Designing a minibinder against an archaeal winged helix protein

The target is a winged helix DNA-binding protein from Candidatus Nanohaloarchaeota archaeon SVXNc.

Target sequence: MKSKTQSKARELFLKDKPTEIAIAVKRKPSLNARKISETTDTTYSHAVRVLNKMEKLDLLNSKRKGRSKKYSLTEKGDKLSEGLIETFGISPKESELERNLE

Starting binder sequence: HMSEEELFEAAVEEAEKEFEAAKKEIKKKGKGESPDDVEDLIGIIGMIILFEAIELVKALVAAQQ

Backbone model:
């Protein structure tokens, strides 16, 4: 059972879009912005703006691979995302996602 | 000794004060920016502040053991 303080913290601090984007990159690194926007059900332009802000804050890196930029978490971003997942019960399913390529 | 729950509650209270101050600064500096950009930055800063609170609790729990 989640504590009252845990529920309060989630509501006060965590917004849907930035949190979902961080978790999406944690679950499957090396996605481009189009895939991230599809995963998080947001527009391409909005996802790009959030990704740029997160990169400026040293939460993720981008590298050009082929025709598009690919995103991965920095050490700081990885620790942040892991801490949020552990505290709020969100489980990354990277291996399951790879097995369920649909 | 404080319980882990009491430590978490105290850390969240302090983080809330820090976050409220950060939101005021973001809104002040963000005059003329789109509401979406301001809201996105607030969300990212909120994640960072909460993460720092979680790390503080972990450190305090370890120090009590």
């Amino acid at each position: 059972m989640k504590s009252k303080t845990q529920s309060k913290a989630r509501e006060l601090f965590l917004k849907d879009k930035p949190t979902e984007i961080a978790i999406a990159v944690k679950r499957k690194p090396s996605l481009n912005a189009r895939k991230i926007s599809e995963t998080t059900d947001t527009t391409y332009s909005h996802a790009v703006r959030v990704l740029n802000k997160m990169e400026k804050l040293d939460l993720l890196n981008s590298k050009r691979k082929g025709r598009s930029k690919k995103y991965s978490l920095t050490e700081k971003g990885d620790k942040l995302s892991e801490g949020l997942i552990e505290t709020f019960g969100i489980s990354p399913k990277e291996s399951e996602l790879e097995r369920n390529l649909e | 000794h404080m319980s882990e729950e009491e430590l978490f509650e105290a850390a969240v209270e302090e983080a809330e004060k820090e976050f409220e101050a950060a939101k005021k600064e973001i809104k002040k500096k963000g005059k003329g920016e789109s509401p979406d950009d301001v809201e996105d930055l607030i969300g990212i800063i909120g994640m960072i502040i909460l993460f720092e609170a979680i790390e503080l609790v972990k450190a305090l729990v370890a120090a009590q053991q």

None of these binders has been made or tested, so every structure and every effect on binding is a computed prediction.

We begin with Glu9Pro, in the binder's first helix, which is predicted to leave binding about the same. Glu9 only grazes the target's Thr5, while proline rests against it. Proline tends to strain a helix, which may offset that contact. The starting design remains the current lead.

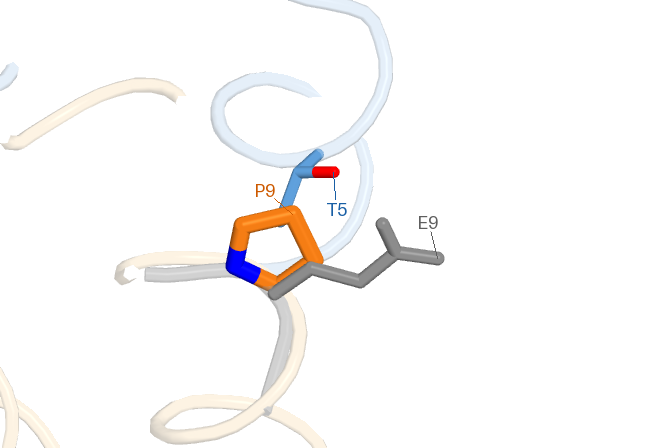
Glu9Pro beside the target's Thr5, with the old side chain in gray, the new one in orange and the target in blue. Throughout, dashed lines are the polar contacts of just the one model drawn; the text follows the consensus of the predictions, so the two can differ.

Asp40Leu, in the second helix, is predicted to diminish binding. The aspartate hydrogen-bonds to the target's His46 and lies against Val50 and Lys53. Leucine fits against Arg49, Val50 and Lys53 but cannot make the hydrogen bond, and the binder's Asp37 also loses its salt bridge to Lys53. This basic patch seems to prefer an acidic partner, so we keep Asp40.

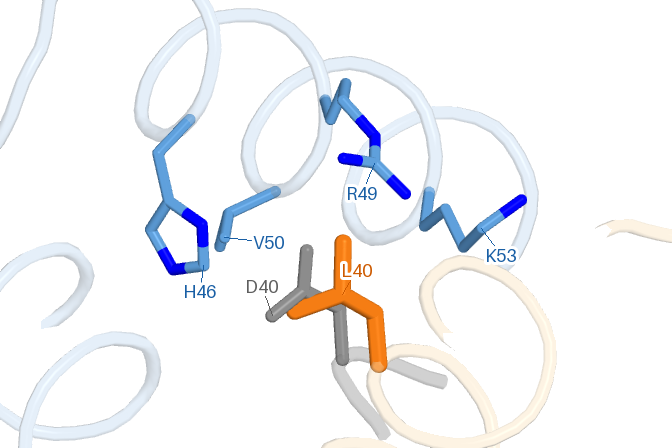
Asp40Leu with the target's His46, Arg49, Val50 and Lys53.

Further along that helix comes Phe51Ser, and the prediction is a boost in binding. Phenylalanine lies against the target's Lys79 and Leu80, whereas serine retains only Leu80. Elsewhere, though, the binder's Phe8 reaches the target's Thr87, Met47 reaches Ala22, and Ile54 reaches Gly83. Perhaps the bulky ring holds the two proteins slightly apart, and removing it lets them settle together. This variant becomes the current lead.

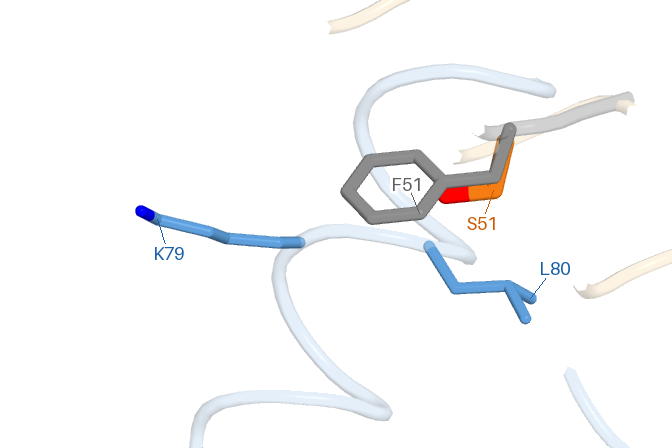
Phe51Ser with the target's Lys79 and Leu80.

With Lys28Glu, predicted binding is essentially unchanged. Neither side chain at this first-helix position makes a lasting contact with the target, which probably explains why reversing the charge matters so little. Lys28 stays.

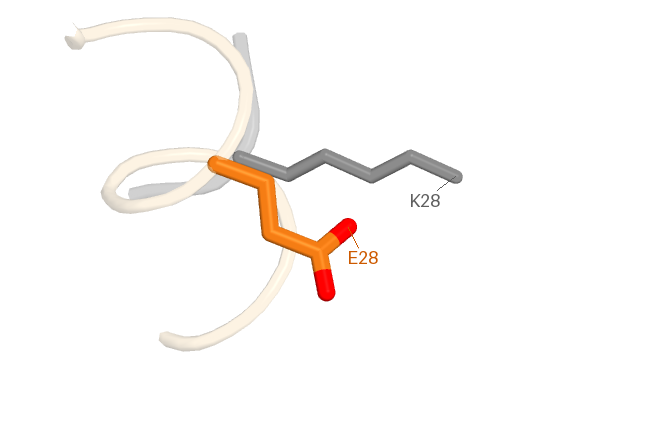
Lys28Glu, with no target residue near enough to be drawn.

Gly43Ala, in the second helix, is predicted to make little difference. Glycine skims the target's Phe13, Lys15 and Pro18, and alanine's methyl group settles against Lys15 and Pro18. The binder's Asp40 gains a salt bridge to the target's Arg49, but Ile44 loses Pro18 and Met47 loses Ala22. Gains and losses appear to cancel, and the current lead stands.

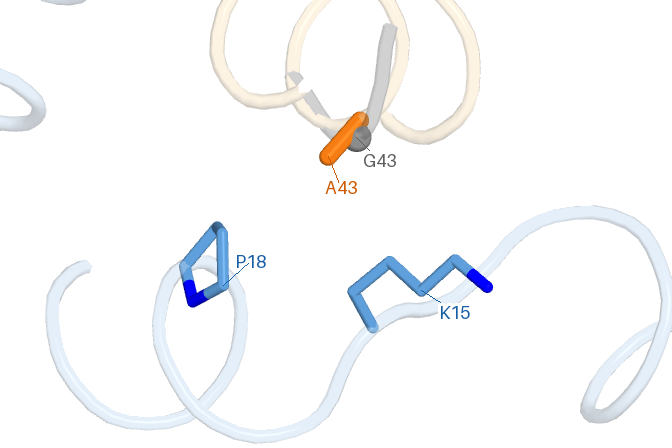
Gly43Ala with the target's Lys15 and Pro18.

Near the binder's N-terminus, Glu5Ala has no appreciable predicted effect. The glutamate only brushes the target's Met1 and Ser3, and alanine is just as loosely associated with Lys2. There seems to be little here to lose, and the mutation is not carried forward.

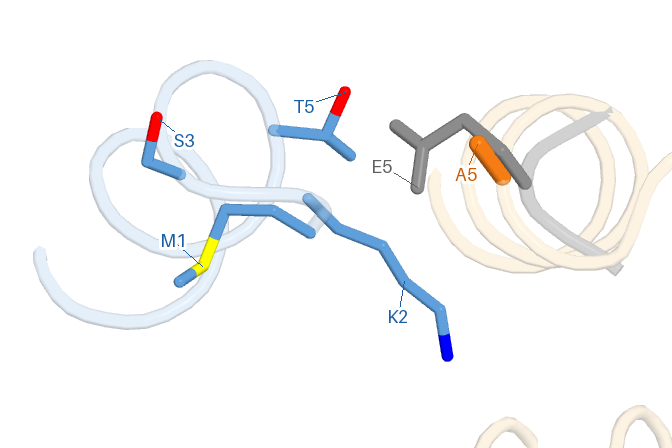
Glu5Ala with the target's Met1, Lys2, Ser3 and Thr5.

At the same position, Glu5Lys is predicted to neither boost nor diminish binding. Lysine gives up the faint contacts with the target's Met1 and Ser3 and finds no stable partner. Acidic, neutral and basic side chains all fare alike here, suggesting a peripheral position. We keep Glu5.

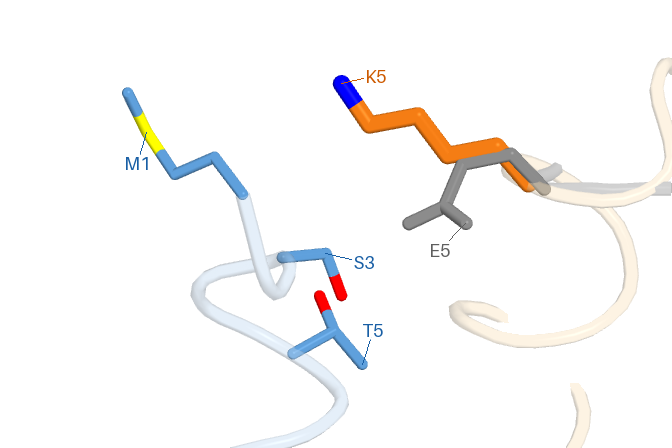
Glu5Lys with the target's Met1, Ser3 and Thr5.

The next variant combines Glu16Asp, Phe19Leu, Asp37Glu and Gly46Thr, and is predicted to diminish binding sharply. In the first helix, the shorter Asp16 loses the salt bridge to the target's Lys8 and the contact with Leu12, while Leu19 no longer reaches Phe13. In the second, Glu37 fails to keep the salt bridges to the target's Arg49 and Lys53, and Thr46 lacks glycine's light touch on Phe13. We cannot single out a cause, but preserving charge or hydrophobicity clearly does not guarantee the same contacts. The variant is dropped.

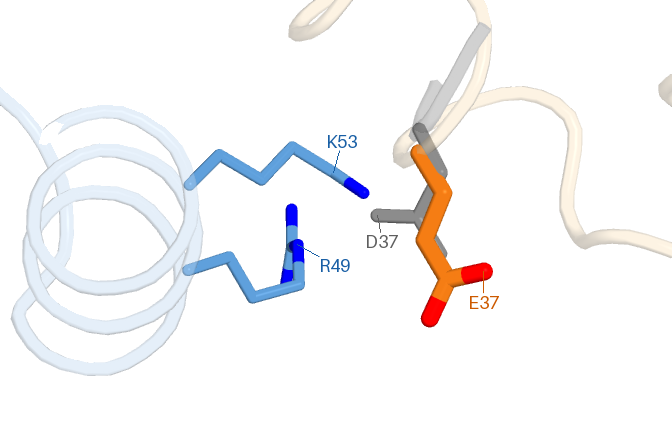
Asp37Glu with the target's Arg49 and Lys53.

For Val12Trp, in the first helix, the prediction is diminished binding. Valine sits against the target's Thr5 and Ala9. Tryptophan keeps both, adds Gln6 and Phe88, and hydrogen-bonds to the backbone of Thr5. Its neighbors lose out, however: the binder's Phe8 leaves Thr5, and Glu16 loses both Leu12 and its salt bridge to Lys8. The large ring probably displaces the helix, so Val12 stays.

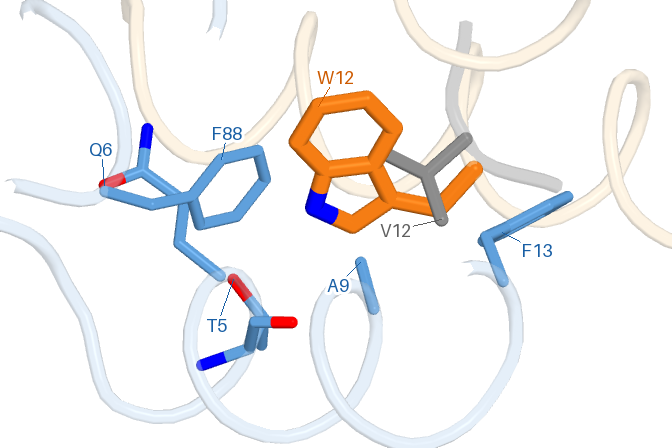
Val12Trp with the target's Thr5, Gln6, Ala9, Phe13 and Phe88.

Now take Glu5Asp, Ala15Gly, Ile45Ala and Leu50Glu together. Predicted binding falls steeply. Asp5 remains marginal, Gly15 largely loses alanine's hold on the target's Phe13, and Ala45 no longer reaches Leu57. Glu50 touches the same target residues as leucine, Phe13, Leu14 and Phe88, but puts a charge among those oily side chains. That is a plausible cost, although we cannot separate it from the lost packing, or from the salt bridge that the binder's Glu16 loses. None of these mutations is kept.

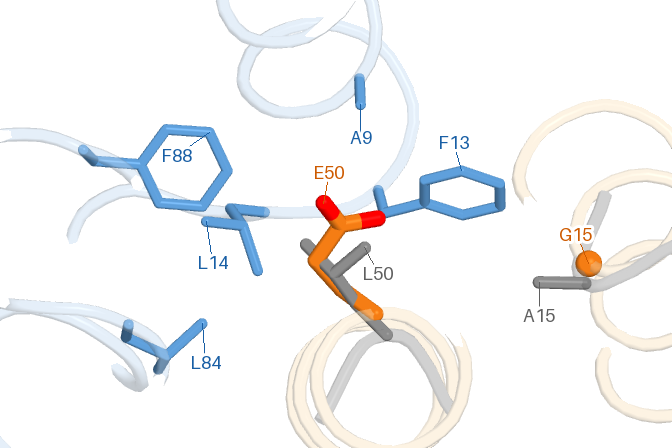
Leu50Glu and Ala15Gly with the target's Ala9, Phe13, Leu14, Leu84 and Phe88.

A variant carrying Phe8Tyr, Ala15Ser, Gly43Asn and Ile48Gln is predicted to diminish binding greatly. Tyr8 leaves the target's Thr5, Gln6 and Thr87 for Met1. Ser15 still meets Phe13, and Asn43 leans on Lys15. Gln48 retains the target's Leu59 and Leu80 but loses Leu57. Each mutation adds polarity to a largely nonpolar interface, which may be their shared problem, and new hydrogen bonds from the binder's Glu5 do not compensate. The current lead is unchanged.

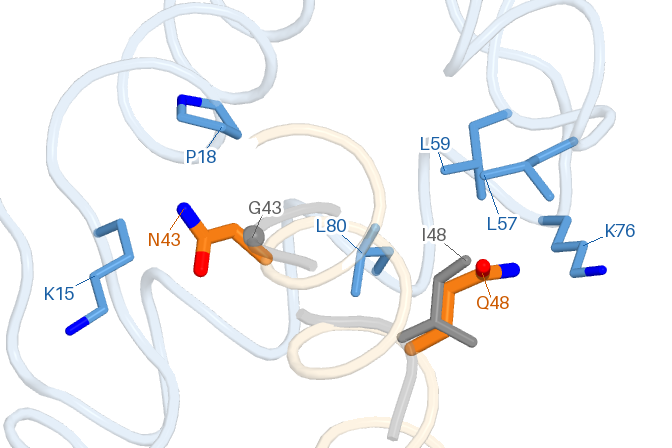
Ile48Gln and Gly43Asn with the target's Lys15, Pro18, Leu57, Leu59, Lys76 and Leu80.

Returning to position 51, we find that Ser51Asp is predicted to diminish binding. Aspartate touches the target's Leu80 as serine does, and forms no salt bridge with nearby Lys79. The contacts that arrived with serine, to the target's Thr87, Ala22 and Gly83, disappear. Taken with the phenylalanine result, this suggests that the position suits something both small and uncharged. Ser51 stays.

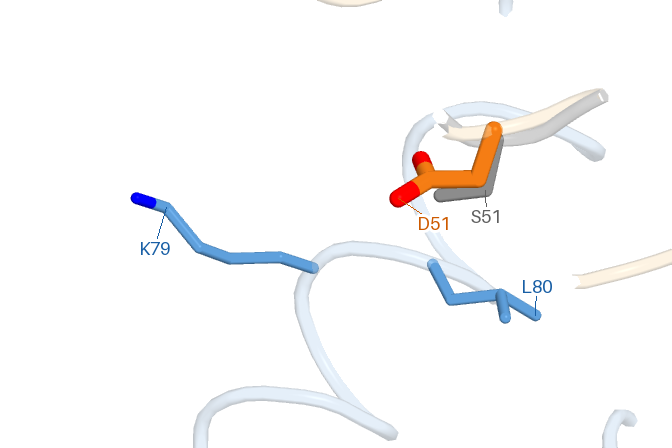
Ser51Asp with the target's Lys79 and Leu80.

Next are Ala11Glu, Gly43Ala, Ile44Val and Leu50Ile, which together are predicted to boost binding. Position 11 has no lasting target contact before or after. Ala43 rests on the target's Lys15 and Pro18, while the smaller Val44 gives up Pro18 and keeps Lys53, Met54 and Leu57. Ile50 holds Phe13 and Phe88 but releases Leu14. The salt bridge to the target's Arg49 passes from the binder's Asp37 to Asp40, and Asp36 now lies against that arginine.

Gly43Ala made little difference alone, so the gain presumably needs at least one of the other mutations. Valine may make room for the added methyl group next door, but no variant tests that pair on its own. The whole set is carried forward as the current lead.

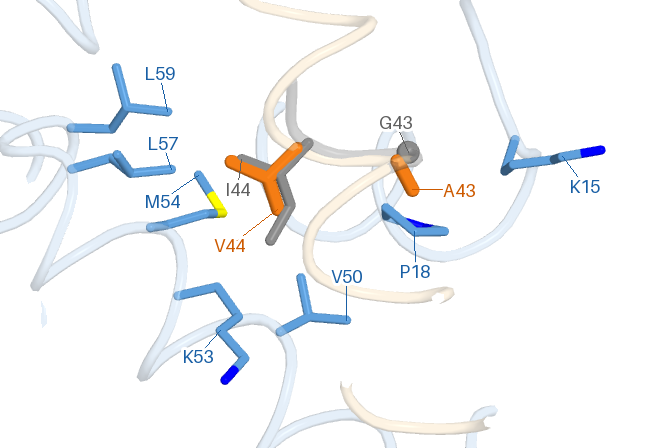
Ile44Val and Gly43Ala with the target's Lys15, Pro18, Val50, Lys53, Met54, Leu57 and Leu59.

On this background, Glu5Arg, Phe19His, Ile54Leu and Lys58Ala bring a large predicted drop in binding. In the current lead, Glu5 hydrogen-bonds to the target's Ser3 and Lys58 forms a salt bridge with Glu86; both interactions are lost. His19 still meets the target's Phe13 and Leu54 still meets Thr87, but the binder's Ile49 and Phe8 lose their respective contacts with those residues. Lost polar links and looser packing could both contribute, and the variant is set aside.

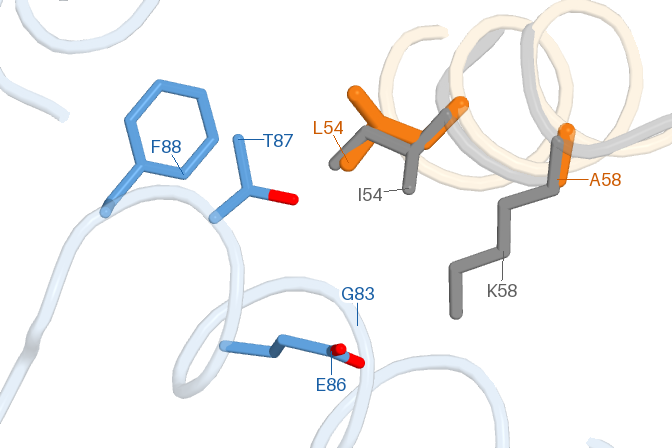
Ile54Leu and Lys58Ala with the target's Gly83, Glu86, Thr87 and Phe88.

Ile45Val, in the second helix, leaves predicted binding roughly where it is. Isoleucine lies against the target's Leu57, which the shorter valine only just reaches. That contact appears to contribute little by itself. Ile45 is retained.

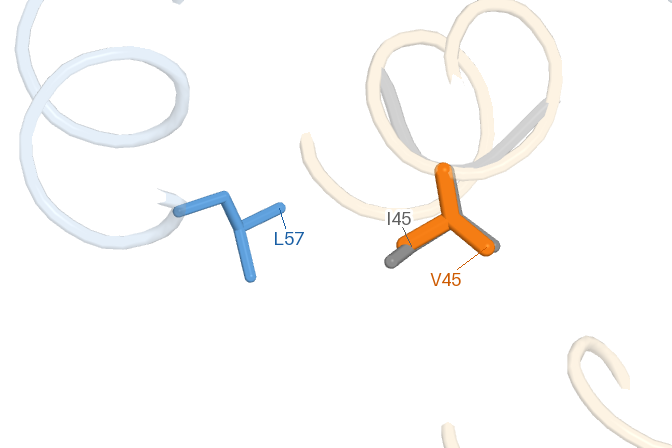
Ile45Val with the target's Leu57.

Combining Glu5Thr, Ala43Leu, Ile49Glu and Ile54Glu is predicted to diminish binding severely. No reliable bound arrangement emerges, so we can reason only from the old contacts. Glu5 bonds to the target's Ser3, Ala43 fits against Lys15 and Pro18, Ile49 covers Phe13, and Ile54 meets Thr87. Leucine may be too large for its space, and the glutamates put charges where nonpolar packing had been. The current lead stands.

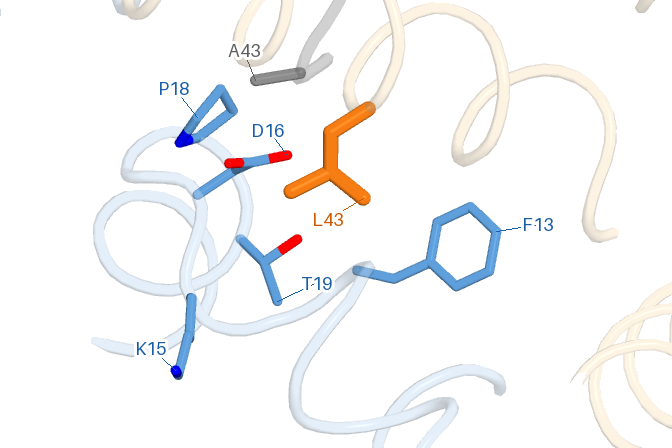
Ala43Leu with the target's Phe13, Lys15, Asp16, Pro18 and Thr19.

With Leu41His, in the second helix, predicted binding holds about level. Both side chains lie against the target's Lys53, whose long side chain seems able to accommodate either. We keep Leu41.

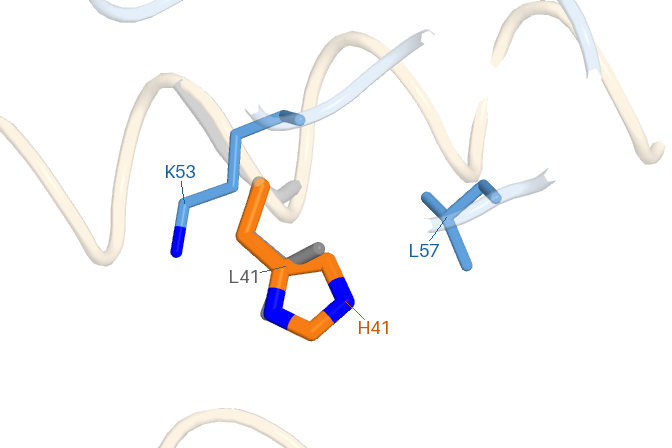
Leu41His with the target's Lys53 and Leu57.

The best design overall therefore carries Ala11Glu, Gly43Ala, Ile44Val, Leu50Ile and Phe51Ser. It is predicted to bind far better than the starting design, and its interface is modelled with confidence.

Final binder sequence: HMSEEELFEAEVEEAEKEFEAAKKEIKKKGKGESPDDVEDLIAVIGMIIISEAIELVKALVAAQQ

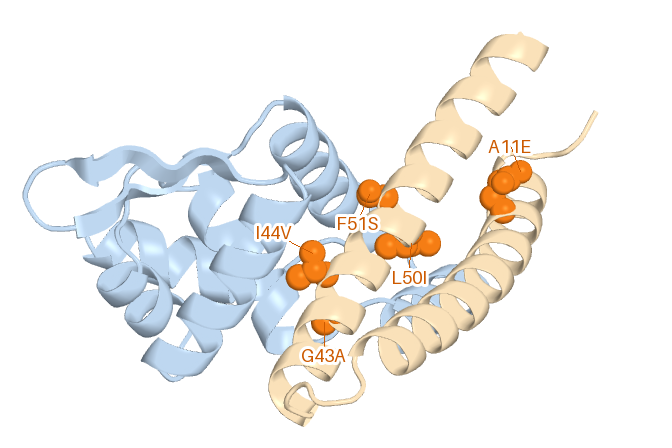
The final complex, with the target in pale blue, the binder in pale orange and the side chains that differ from the start as orange spheres.

So what does this target want? The predictions favor a nonpolar core with a close fit. The binder's Ala15, Phe19, Ile49 and Ile50 gather around the target's Phe13, with Ile50 also reaching Phe88. Met47 spans the target's Leu14, Pro18, Thr19 and Leu84, while Val44 and Ile48 cover the patch around Leu57. Phe8 and Ile54 meet the target's Thr87. Variants that put polar or charged side chains into this core fare much worse in the predictions, though each carries several mutations.

Around the core, the predictions favor complementary charges. The binder's Asp40 pairs with the target's His46 and Arg49, Glu16 with Lys8, and Lys58 with Glu86. Of these, only Asp40 is mutated alone, and a hydrophobic replacement is disfavored. Binder positions 9, 28, 41 and 45 tolerate the single mutations tried, as does position 5 when tested alone.

Finally, the predictions favor restraint in size: valine at binder position 12, a small uncharged residue such as serine at 51, and probably nothing larger than alanine at 43. They argue against a bulky ring at 12 or 51 and against aspartate at 51. On this surface, a side chain that gains contacts for itself can still diminish predicted binding, apparently by costing its neighbors theirs.